Designing a minibinder against a DUF309 domain-containing protein

A tryptophan on one of the target's helices is the most distinctive residue of this site, which also holds tyrosines, histidines, basic side chains and an asparagine-bearing loop. The target was a DUF309 domain-containing protein, and the binder a helical miniprotein of 87 residues.

Target sequence: MVSDLVDPSEYESLYLAGIQKFNECDYYESHEVWEELWTEYRGPSRKFYQGLIQAAVALYHFGNGNIRGARKLHGSVHGYLEPYGAYYLGLHLNQFLDAFDECLKEVAASTEDFPKIDLDPETLPEIHLDPPPPTTSSAANE

Starting binder: MSEEIKKAFEEIKKEVETGEFGPYIKGLFSVVEKLFKGELTKEEALKAYDKVDSNDEQELEDYEEYPKGFLPMIDKIDILFRNIQNQ

Computed backbone of the complex, before any changes:
Amino acid sequence: MVSDLVDPSEYESLYLAGIQKFNECDYYESHEVWEELWTEYRGPSRKFYQGLIQAAVALYHFGNGNIRGARKLHGSVHGYLEPYGAYYLGLHLNQFLDAFDECLKEVAASTEDFPKIDLDPETLPEIHLDPPPPTTSSAANE
Amino acid sequence: MSEEIKKAFEEIKKEVETGEFGPYIKGLFSVVEKLFKGELTKEEALKAYDKVDSNDEQELEDYEEYPKGFLPMIDKIDILFRNIQNQ
């Protein structure tokens, strides 16, 4: 089981940079960073990155009060990520999608054109890779 | 029409005109522009917007061909549309 985990030295640098922005709740910048990676990427992870981009944009829409946009992308994120299974590129997708769904629960259930739903910052999903990325600065040794 | 909405409209119009966007984005913005100018009623604009918005094949084609800024521009247009609809 442990031997089936990804090699953390092989994480794409833009994948990690986008995760950092995502965990900072900077969803606009997170999607920009991942889109840079995604634009020229033609490998098997293309739809995985696309799903993460759409998750960031869904949360961006939600934070701006665009519930229609958030609702549409919530469905799209599941379509892109579920085929990758429970674990991919260090991400435990079941855990991520459960947190994403909980954050967007009222959005996903809404059927109105312009519902009034507030984002609860306490419910925002985070991405913590397993194994964690290699340490790249001495600040991590404190 | 509030000054905030007018400012957002002009900013988004400039972005759509100067950016590399396809027929999906341009179609959505065209509906919002007609509503902003009073050329469509709110009900007519909702119907027209939903028709463009529901074209998933065009949306995917535009995203693949014109990816730069595509998803945030959807948000900007949707927010503007909502704000005009709620005036």

Every structure and outcome here came from computation, and none from an assay. All substitutions were in the binder, and each design was built on the running best and compared with it.

1. The first design combined p.Pro67Arg and p.Pro72Trp. Binder Pro67, in a loop, grazed target Glu35, Trp38 and Thr39, while Pro72, in helix 5, rested against target Tyr28 and His31. The modelled interface deteriorated sharply, and no reliable pose emerged. Both replacements were much larger than proline, so crowding was one possible cause.

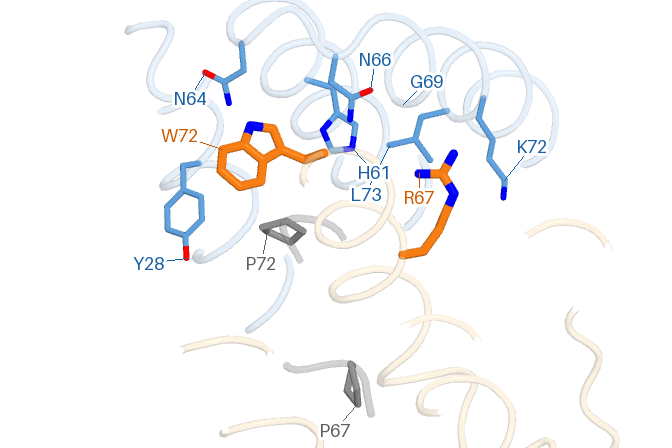
Here p.Pro67Arg and p.Pro72Trp are overlaid on the earlier pose near target Tyr28, His61 and Lys72, with old side chains gray, new ones orange and target residues blue. Throughout, dashed lines are the polar contacts of just the one model drawn; only those that persist from model to model count as bonds in the text.

2. With p.Asp50Ser came p.Arg82Phe. Binder Asp50, in helix 3, formed a salt bridge with target Arg68, and Arg82, in helix 5, lay against target Phe114. This design scored below the starting one. Its placement was uncertain, but serine could not have supplied the charge that had complemented the target's arginine.

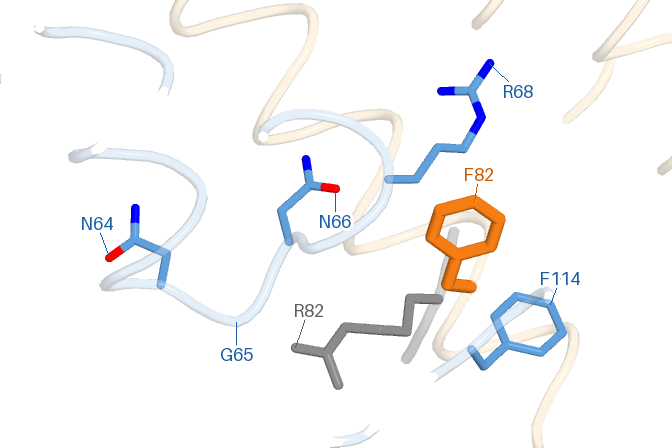
The p.Arg82Phe substitution is shown with target Gly65, Asn66 and Phe114.

3. Next were p.Asp50Tyr and p.Asp56Met, replacing the partner of target Arg68 and a helix 4 aspartate that just reached target Lys72. The pair came out far behind in the prediction, without a dependable pose. Removing acids from a basic patch probably hurt, though their shares could not be separated.

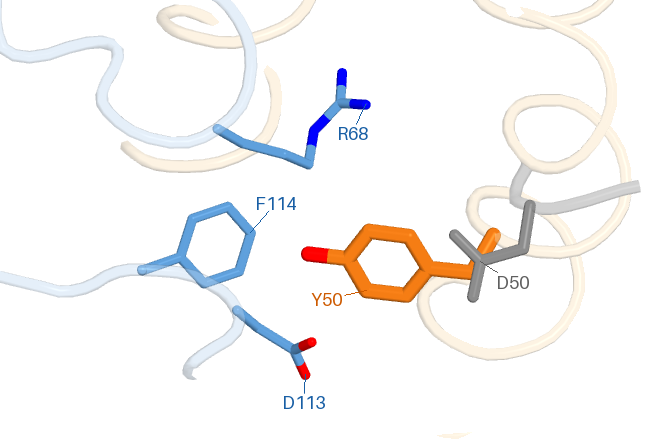
The p.Asp50Tyr substitution appears beside target Arg68, Asp113 and Phe114.

4. The substitutions p.Pro72Ile and p.Arg82Lys changed the residues lying against target Tyr28 and His31 and against target Phe114, respectively. The modelled interface improved greatly, and this became the running best. Binder Ile72 kept proline's partners and also reached target Tyr60. Lys82 stayed on target Phe114 and added a hydrogen bond to the backbone of target Gly65. Elsewhere, binder Tyr49 settled against target Arg68 and Asp78 hydrogen-bonded to target Asn66, although Asp50 now sat near the like charge of target Asp113. Isoleucine plausibly filled the aromatic patch better, but either substitution could have contributed.

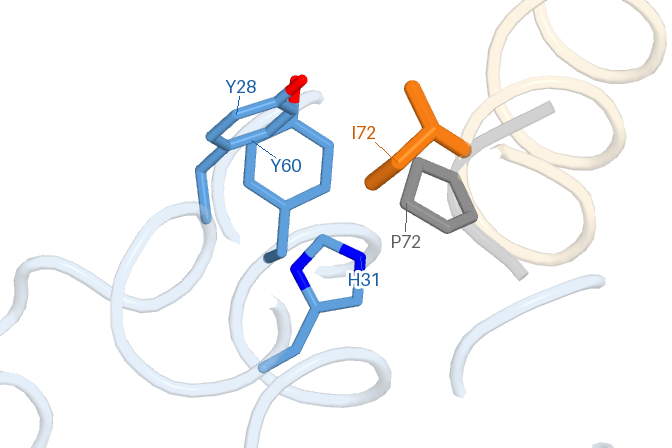
The p.Pro72Ile substitution is drawn with target Tyr28, His31 and Tyr60.

5. Both positions changed again with p.Ile72Pro and p.Lys82Gln, one from the aromatic patch and the other from beside target Gly65 and Phe114. Computed binding went down steeply. The pose shifted, Pro72 retained only target Tyr28, and binder Glu59 lost its salt bridge to target Lys72. Because Gln82 preserved lysine's contacts, the return to proline looked the likelier cause, although the lost positive charge could also have mattered.

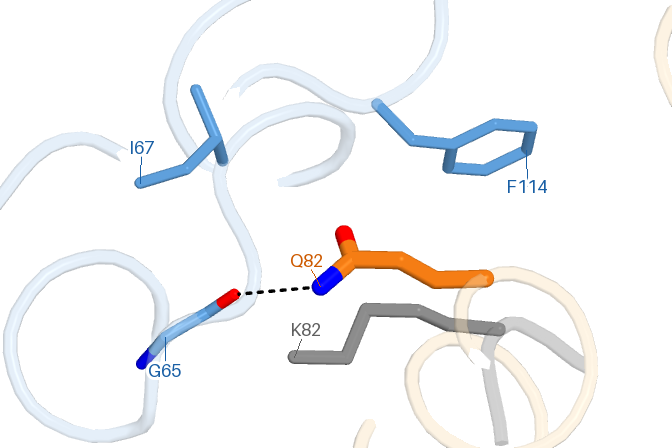
The p.Lys82Gln substitution is seen with target Gly65, Ile67 and Phe114.

6. This design carried p.Asp50Gly and p.Glu64Ile. Binder Asp50 paired with target Arg68, and Glu64, in helix 4, with target Arg46. It scored far below the running best and could not be placed with confidence. Neither new residue could form a salt bridge, and glycine may also have loosened helix 3.

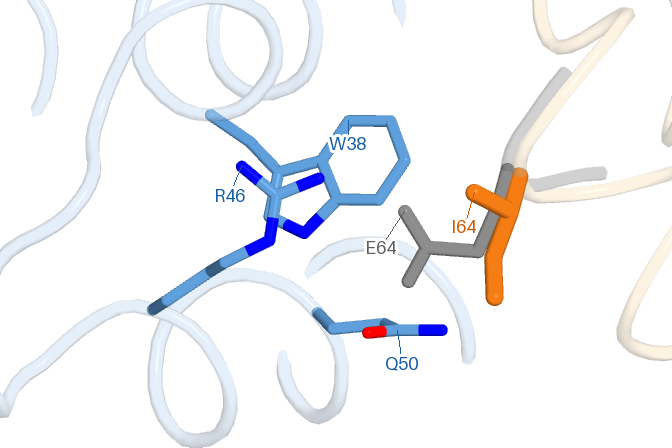
Overlaid on the earlier pose, p.Glu64Ile is shown with target Trp38, Arg46 and Gln50.

7. In p.Glu59Phe and p.Asp78Ser, the outgoing residues were a helix 4 partner of target Lys72 and a helix 5 aspartate that touched and hydrogen-bonded to target Asn66. Together they were predicted to destabilize the complex severely. Phe59 lay against target Lys72 and Leu73, and Ser78 kept the hydrogen bond but not the packing. Target Lys72 also lost its hydrogen bond from binder Tyr24 and its salt bridge with Asp53, suggesting that nonpolar contact was a poor exchange for the polar network around it.

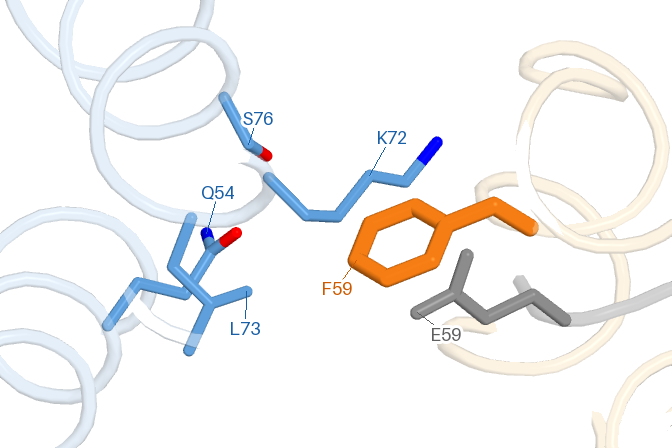
The p.Glu59Phe substitution is pictured among target Gln54, Lys72, Leu73 and Ser76.

8. Two binder tyrosines were replaced by p.Tyr49Asn and p.Tyr63Val. Tyr49, in helix 3, leaned on target Arg68; Tyr63, in helix 4, hydrogen-bonded to target Glu35 and packed against it, Trp38 and Gln50. The modelled interface deteriorated badly, leaving no trustworthy pose. The shorter side chains presumably could not cover the same surfaces.

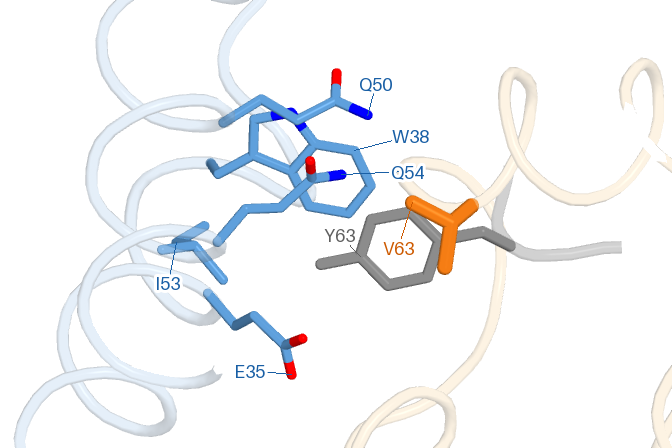
Set on the earlier pose, p.Tyr63Val appears with target Glu35, Trp38 and Gln50.

9. The next pair was p.Asp53Ala and p.Asp78Glu. Binder Asp53, in helix 3, formed salt bridges with target Arg68 and Lys72, while Asp78 hydrogen-bonded to target Asn66. In the prediction this design finished far behind. Ala53 kept only a backbone hydrogen bond to target Lys72. Glu78 gave up the hydrogen bond to target Asn66 and paired with target Arg68, which lost contact with binder Tyr49. The new salt bridge apparently did not repay these losses.

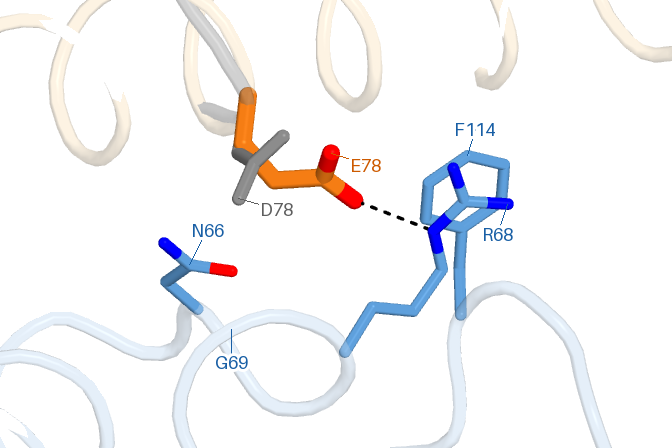
The p.Asp78Glu substitution is shown near target Asn66, Arg68 and Gly69.

10. With p.Leu46Tyr and p.Pro67Ser, the design altered a helix 3 leucine touching target Asp113 and Phe114 and the loop proline now resting on target Trp38. Computed binding fell a long way. No credible pose was available to explain it, though tyrosine might have been too bulky, or serine too flexible.

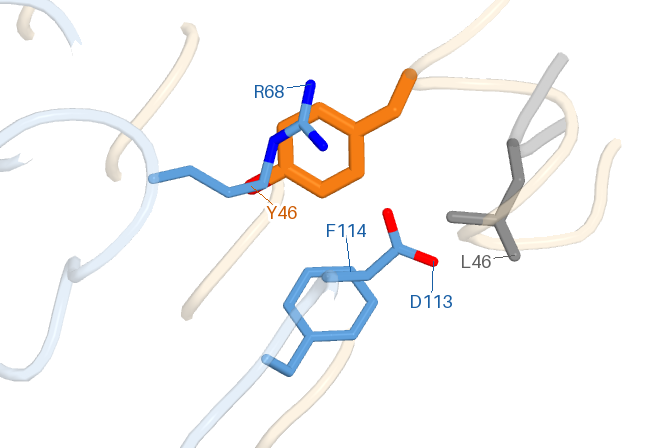
Superposed on the earlier pose, p.Leu46Tyr is drawn with target Arg68, Asp113 and Phe114.

11. Then came p.Asp50Arg and p.Asp75Glu. Binder Asp50 lay between target Arg68 and Asp113. Asp75, in helix 5, packed against target Tyr60 and His61 and hydrogen-bonded to His61, Asn64 and Asn66. The design scored far below the running best. Arg50 traded target Arg68 for a salt bridge with Asp113, and Glu75 kept aspartate's hydrogen bonds. However, binder Tyr63 lost its hydrogen bond to target Glu35 and its packing on Trp38 and Gln50. The longer side chains may have gained local contacts at the expense of the wider fit.

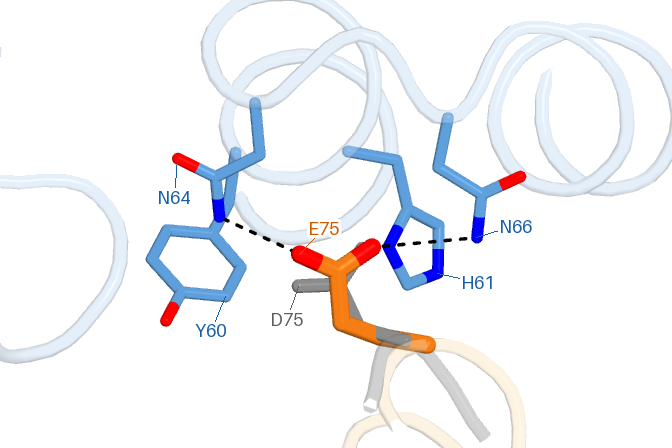
The p.Asp75Glu substitution is seen among target Tyr60, His61, Asn64 and Asn66.

12. Adjacent helix 5 residues, both touching target Asn66, were changed by p.Asp78Glu and p.Ile79Val. The modelled interface deteriorated markedly. Val79 only brushed target Asn64 and Asn66. As in design 9, Glu78 exchanged the hydrogen bond to target Asn66 for a salt bridge with Arg68, and binder Tyr49 lost that arginine. The recurrence suggested that the longer acid was unhelpful here.

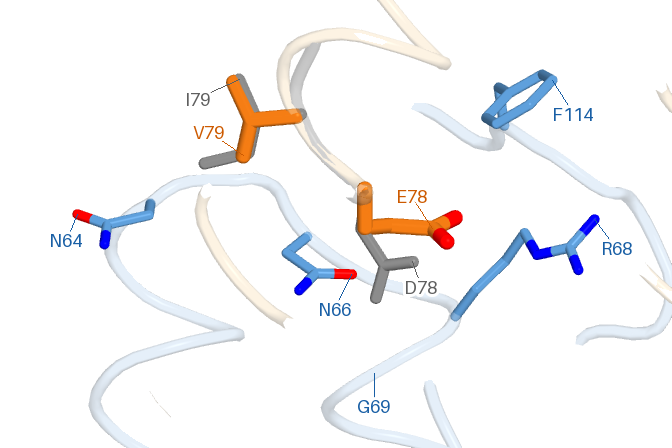
Both p.Asp78Glu and p.Ile79Val are shown with target Asn64, Asn66 and Arg68.

13. This design joined p.Leu46Lys, at the contact with target Asp113 and Phe114, to p.Tyr63His, at the contact with target Glu35 and Trp38. They were predicted to destabilize the complex greatly, and the pose was unresolved. Histidine may have lacked tyrosine's reach, and any attraction between lysine and target Asp113 was evidently insufficient.

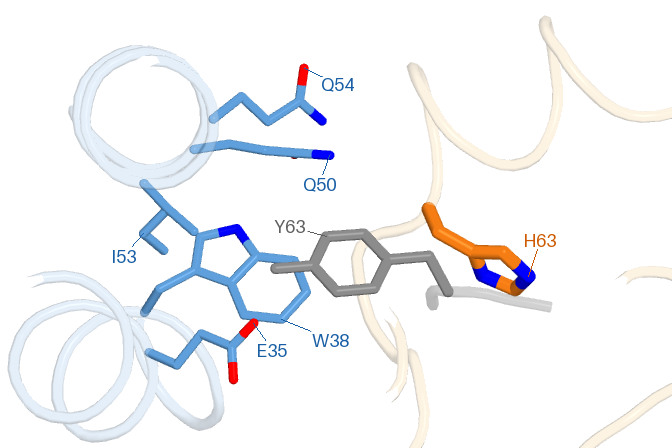
Laid onto the earlier pose, p.Tyr63His appears with target Glu35, Trp38 and Gln50.

14. The substitutions p.Tyr63Thr and p.Asp75Leu replaced the hydrogen-bonding partners of target Glu35 and of target His61, Asn64 and Asn66. Computed binding dropped heavily, again with no reliable placement. Threonine was probably too short to stand in for tyrosine, and leucine's side chain offered no hydrogen bonds to a polar pocket.

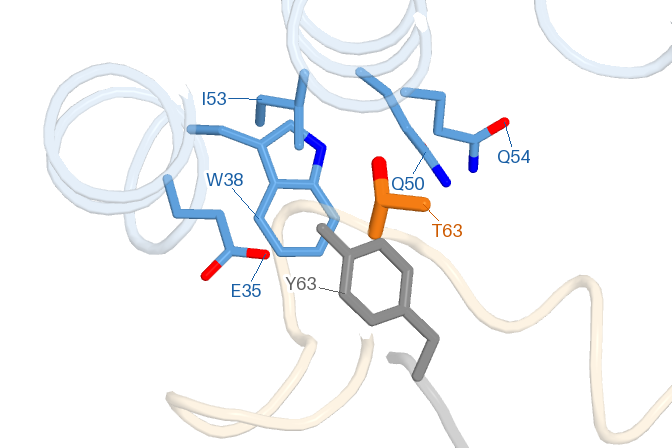
On the earlier pose, p.Tyr63Thr is pictured with target Glu35, Trp38 and Gln50.

15. Within helix 5, p.Leu71Tyr replaced a residue touching target Val57, and p.Gln85Met one touching target Phe114. The design came out ahead in the prediction and became the running best. Tyr71 spread across target Ile53, Val57 and Leu73 and hydrogen-bonded to Gln54, while Met85 stayed against target Phe114. Binder Glu64 gained contact with target Trp38, and Tyr63 left target Gln50. Tyrosine seemed suited to a greasy patch with a polar edge, though methionine on an aromatic ring could have helped too.

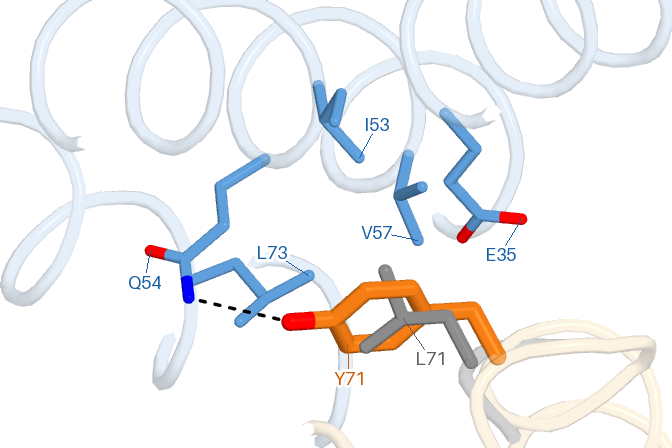
The p.Leu71Tyr substitution is drawn among target Ile53, Gln54, Val57 and Leu73.

16. The pairing of p.Asp75Asn and p.Ile79Val changed the aspartate held by target His61, Asn64 and Asn66 and the isoleucine against target Asn66. It scored about level with the running best, which was retained. Asn75 still hydrogen-bonded to target His61 and Asn66 and now merely packed against Asn64, while Val79 made only glancing contact. Size and polarity therefore seemed more important than charge at binder position 75. The tolerance of valine also pointed to Glu78 as the problem in design 12.

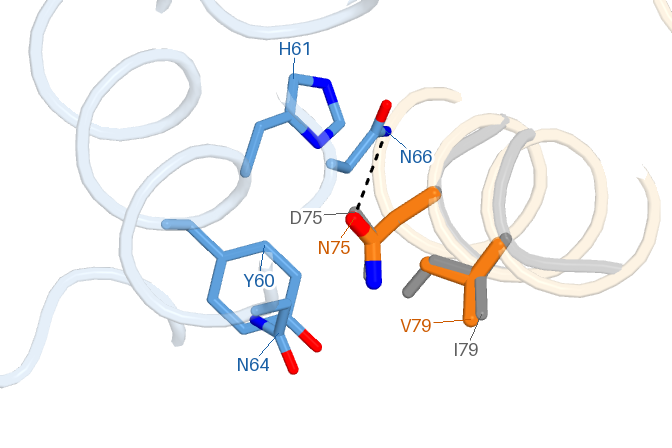
Both p.Asp75Asn and p.Ile79Val appear with target Tyr60, His61, Asn64 and Asn66.

17. With p.Pro67Lys and p.Asp75Gly, the design replaced the proline on target Trp38 and the aspartate in the polar pocket. The modelled interface deteriorated sharply. Lys67 scarcely reached target Glu35, and Gly75 only skimmed target His61 and Asn66. The pose moved, breaking the salt bridges from binder Asp56 and Glu59 to target Lys72 and the hydrogen bond from Tyr63 to target Glu35. One or both original residues had probably helped hold the binder in register.

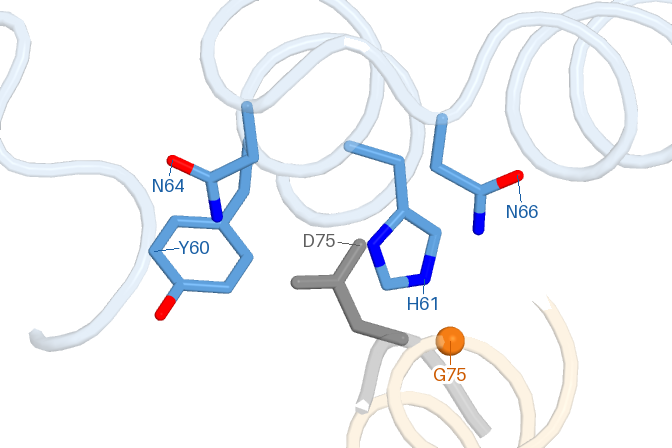
The p.Asp75Gly substitution is shown with target Tyr60, His61, Asn64 and Asn66.

The overall best was design 15, carrying p.Leu71Tyr, p.Pro72Ile, p.Arg82Lys and p.Gln85Met. It scored far above the starting binder, with a confidently predicted interface.

Final binder: MSEEIKKAFEEIKKEVETGEFGPYIKGLFSVVEKLFKGELTKEEALKAYDKVDSNDEQELEDYEEYPKGFYIMIDKIDILFKNIMNQ

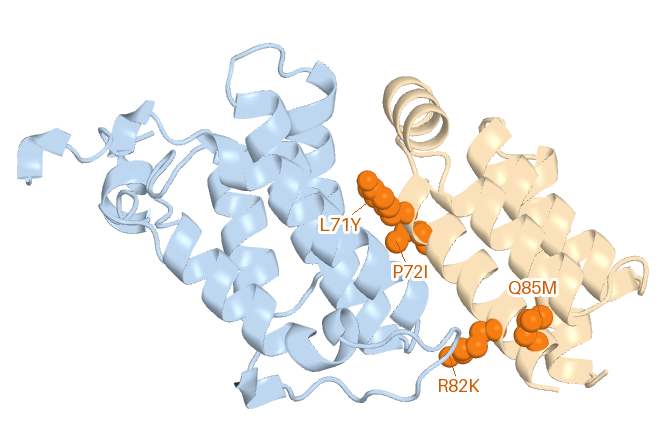
The whole final complex is shown with the target pale blue, the binder pale orange and the side chains that differ from the start as orange spheres.

Since substitutions came in pairs, preferences at single positions remained inferences. On binder helix 5, the predictions favored tyrosine at 71 for the target patch around Val57, isoleucine at 72 for target Tyr28, His31 and Tyr60, and lysine at 82 with methionine at 85 beside target Phe114. Binder position 75 suited a short polar residue, aspartate or asparagine, and 78 an aspartate facing target Asn66, while 79 tolerated valine.

Elsewhere, the predictions favored keeping binder acids at 50, 53, 56 and 59 around target Arg68 and Lys72, and at 64 opposite target Arg46. They also favored retaining binder Tyr63 and Pro67 against target Trp38, with Leu46 and Tyr49 on helix 3. The changes to avoid were those that accompanied predicted losses: removing those acids, shrinking Tyr63, replacing Pro67, lengthening Asp75 or Asp78, stripping the polar side chain from position 75, and placing proline or tryptophan at binder position 72.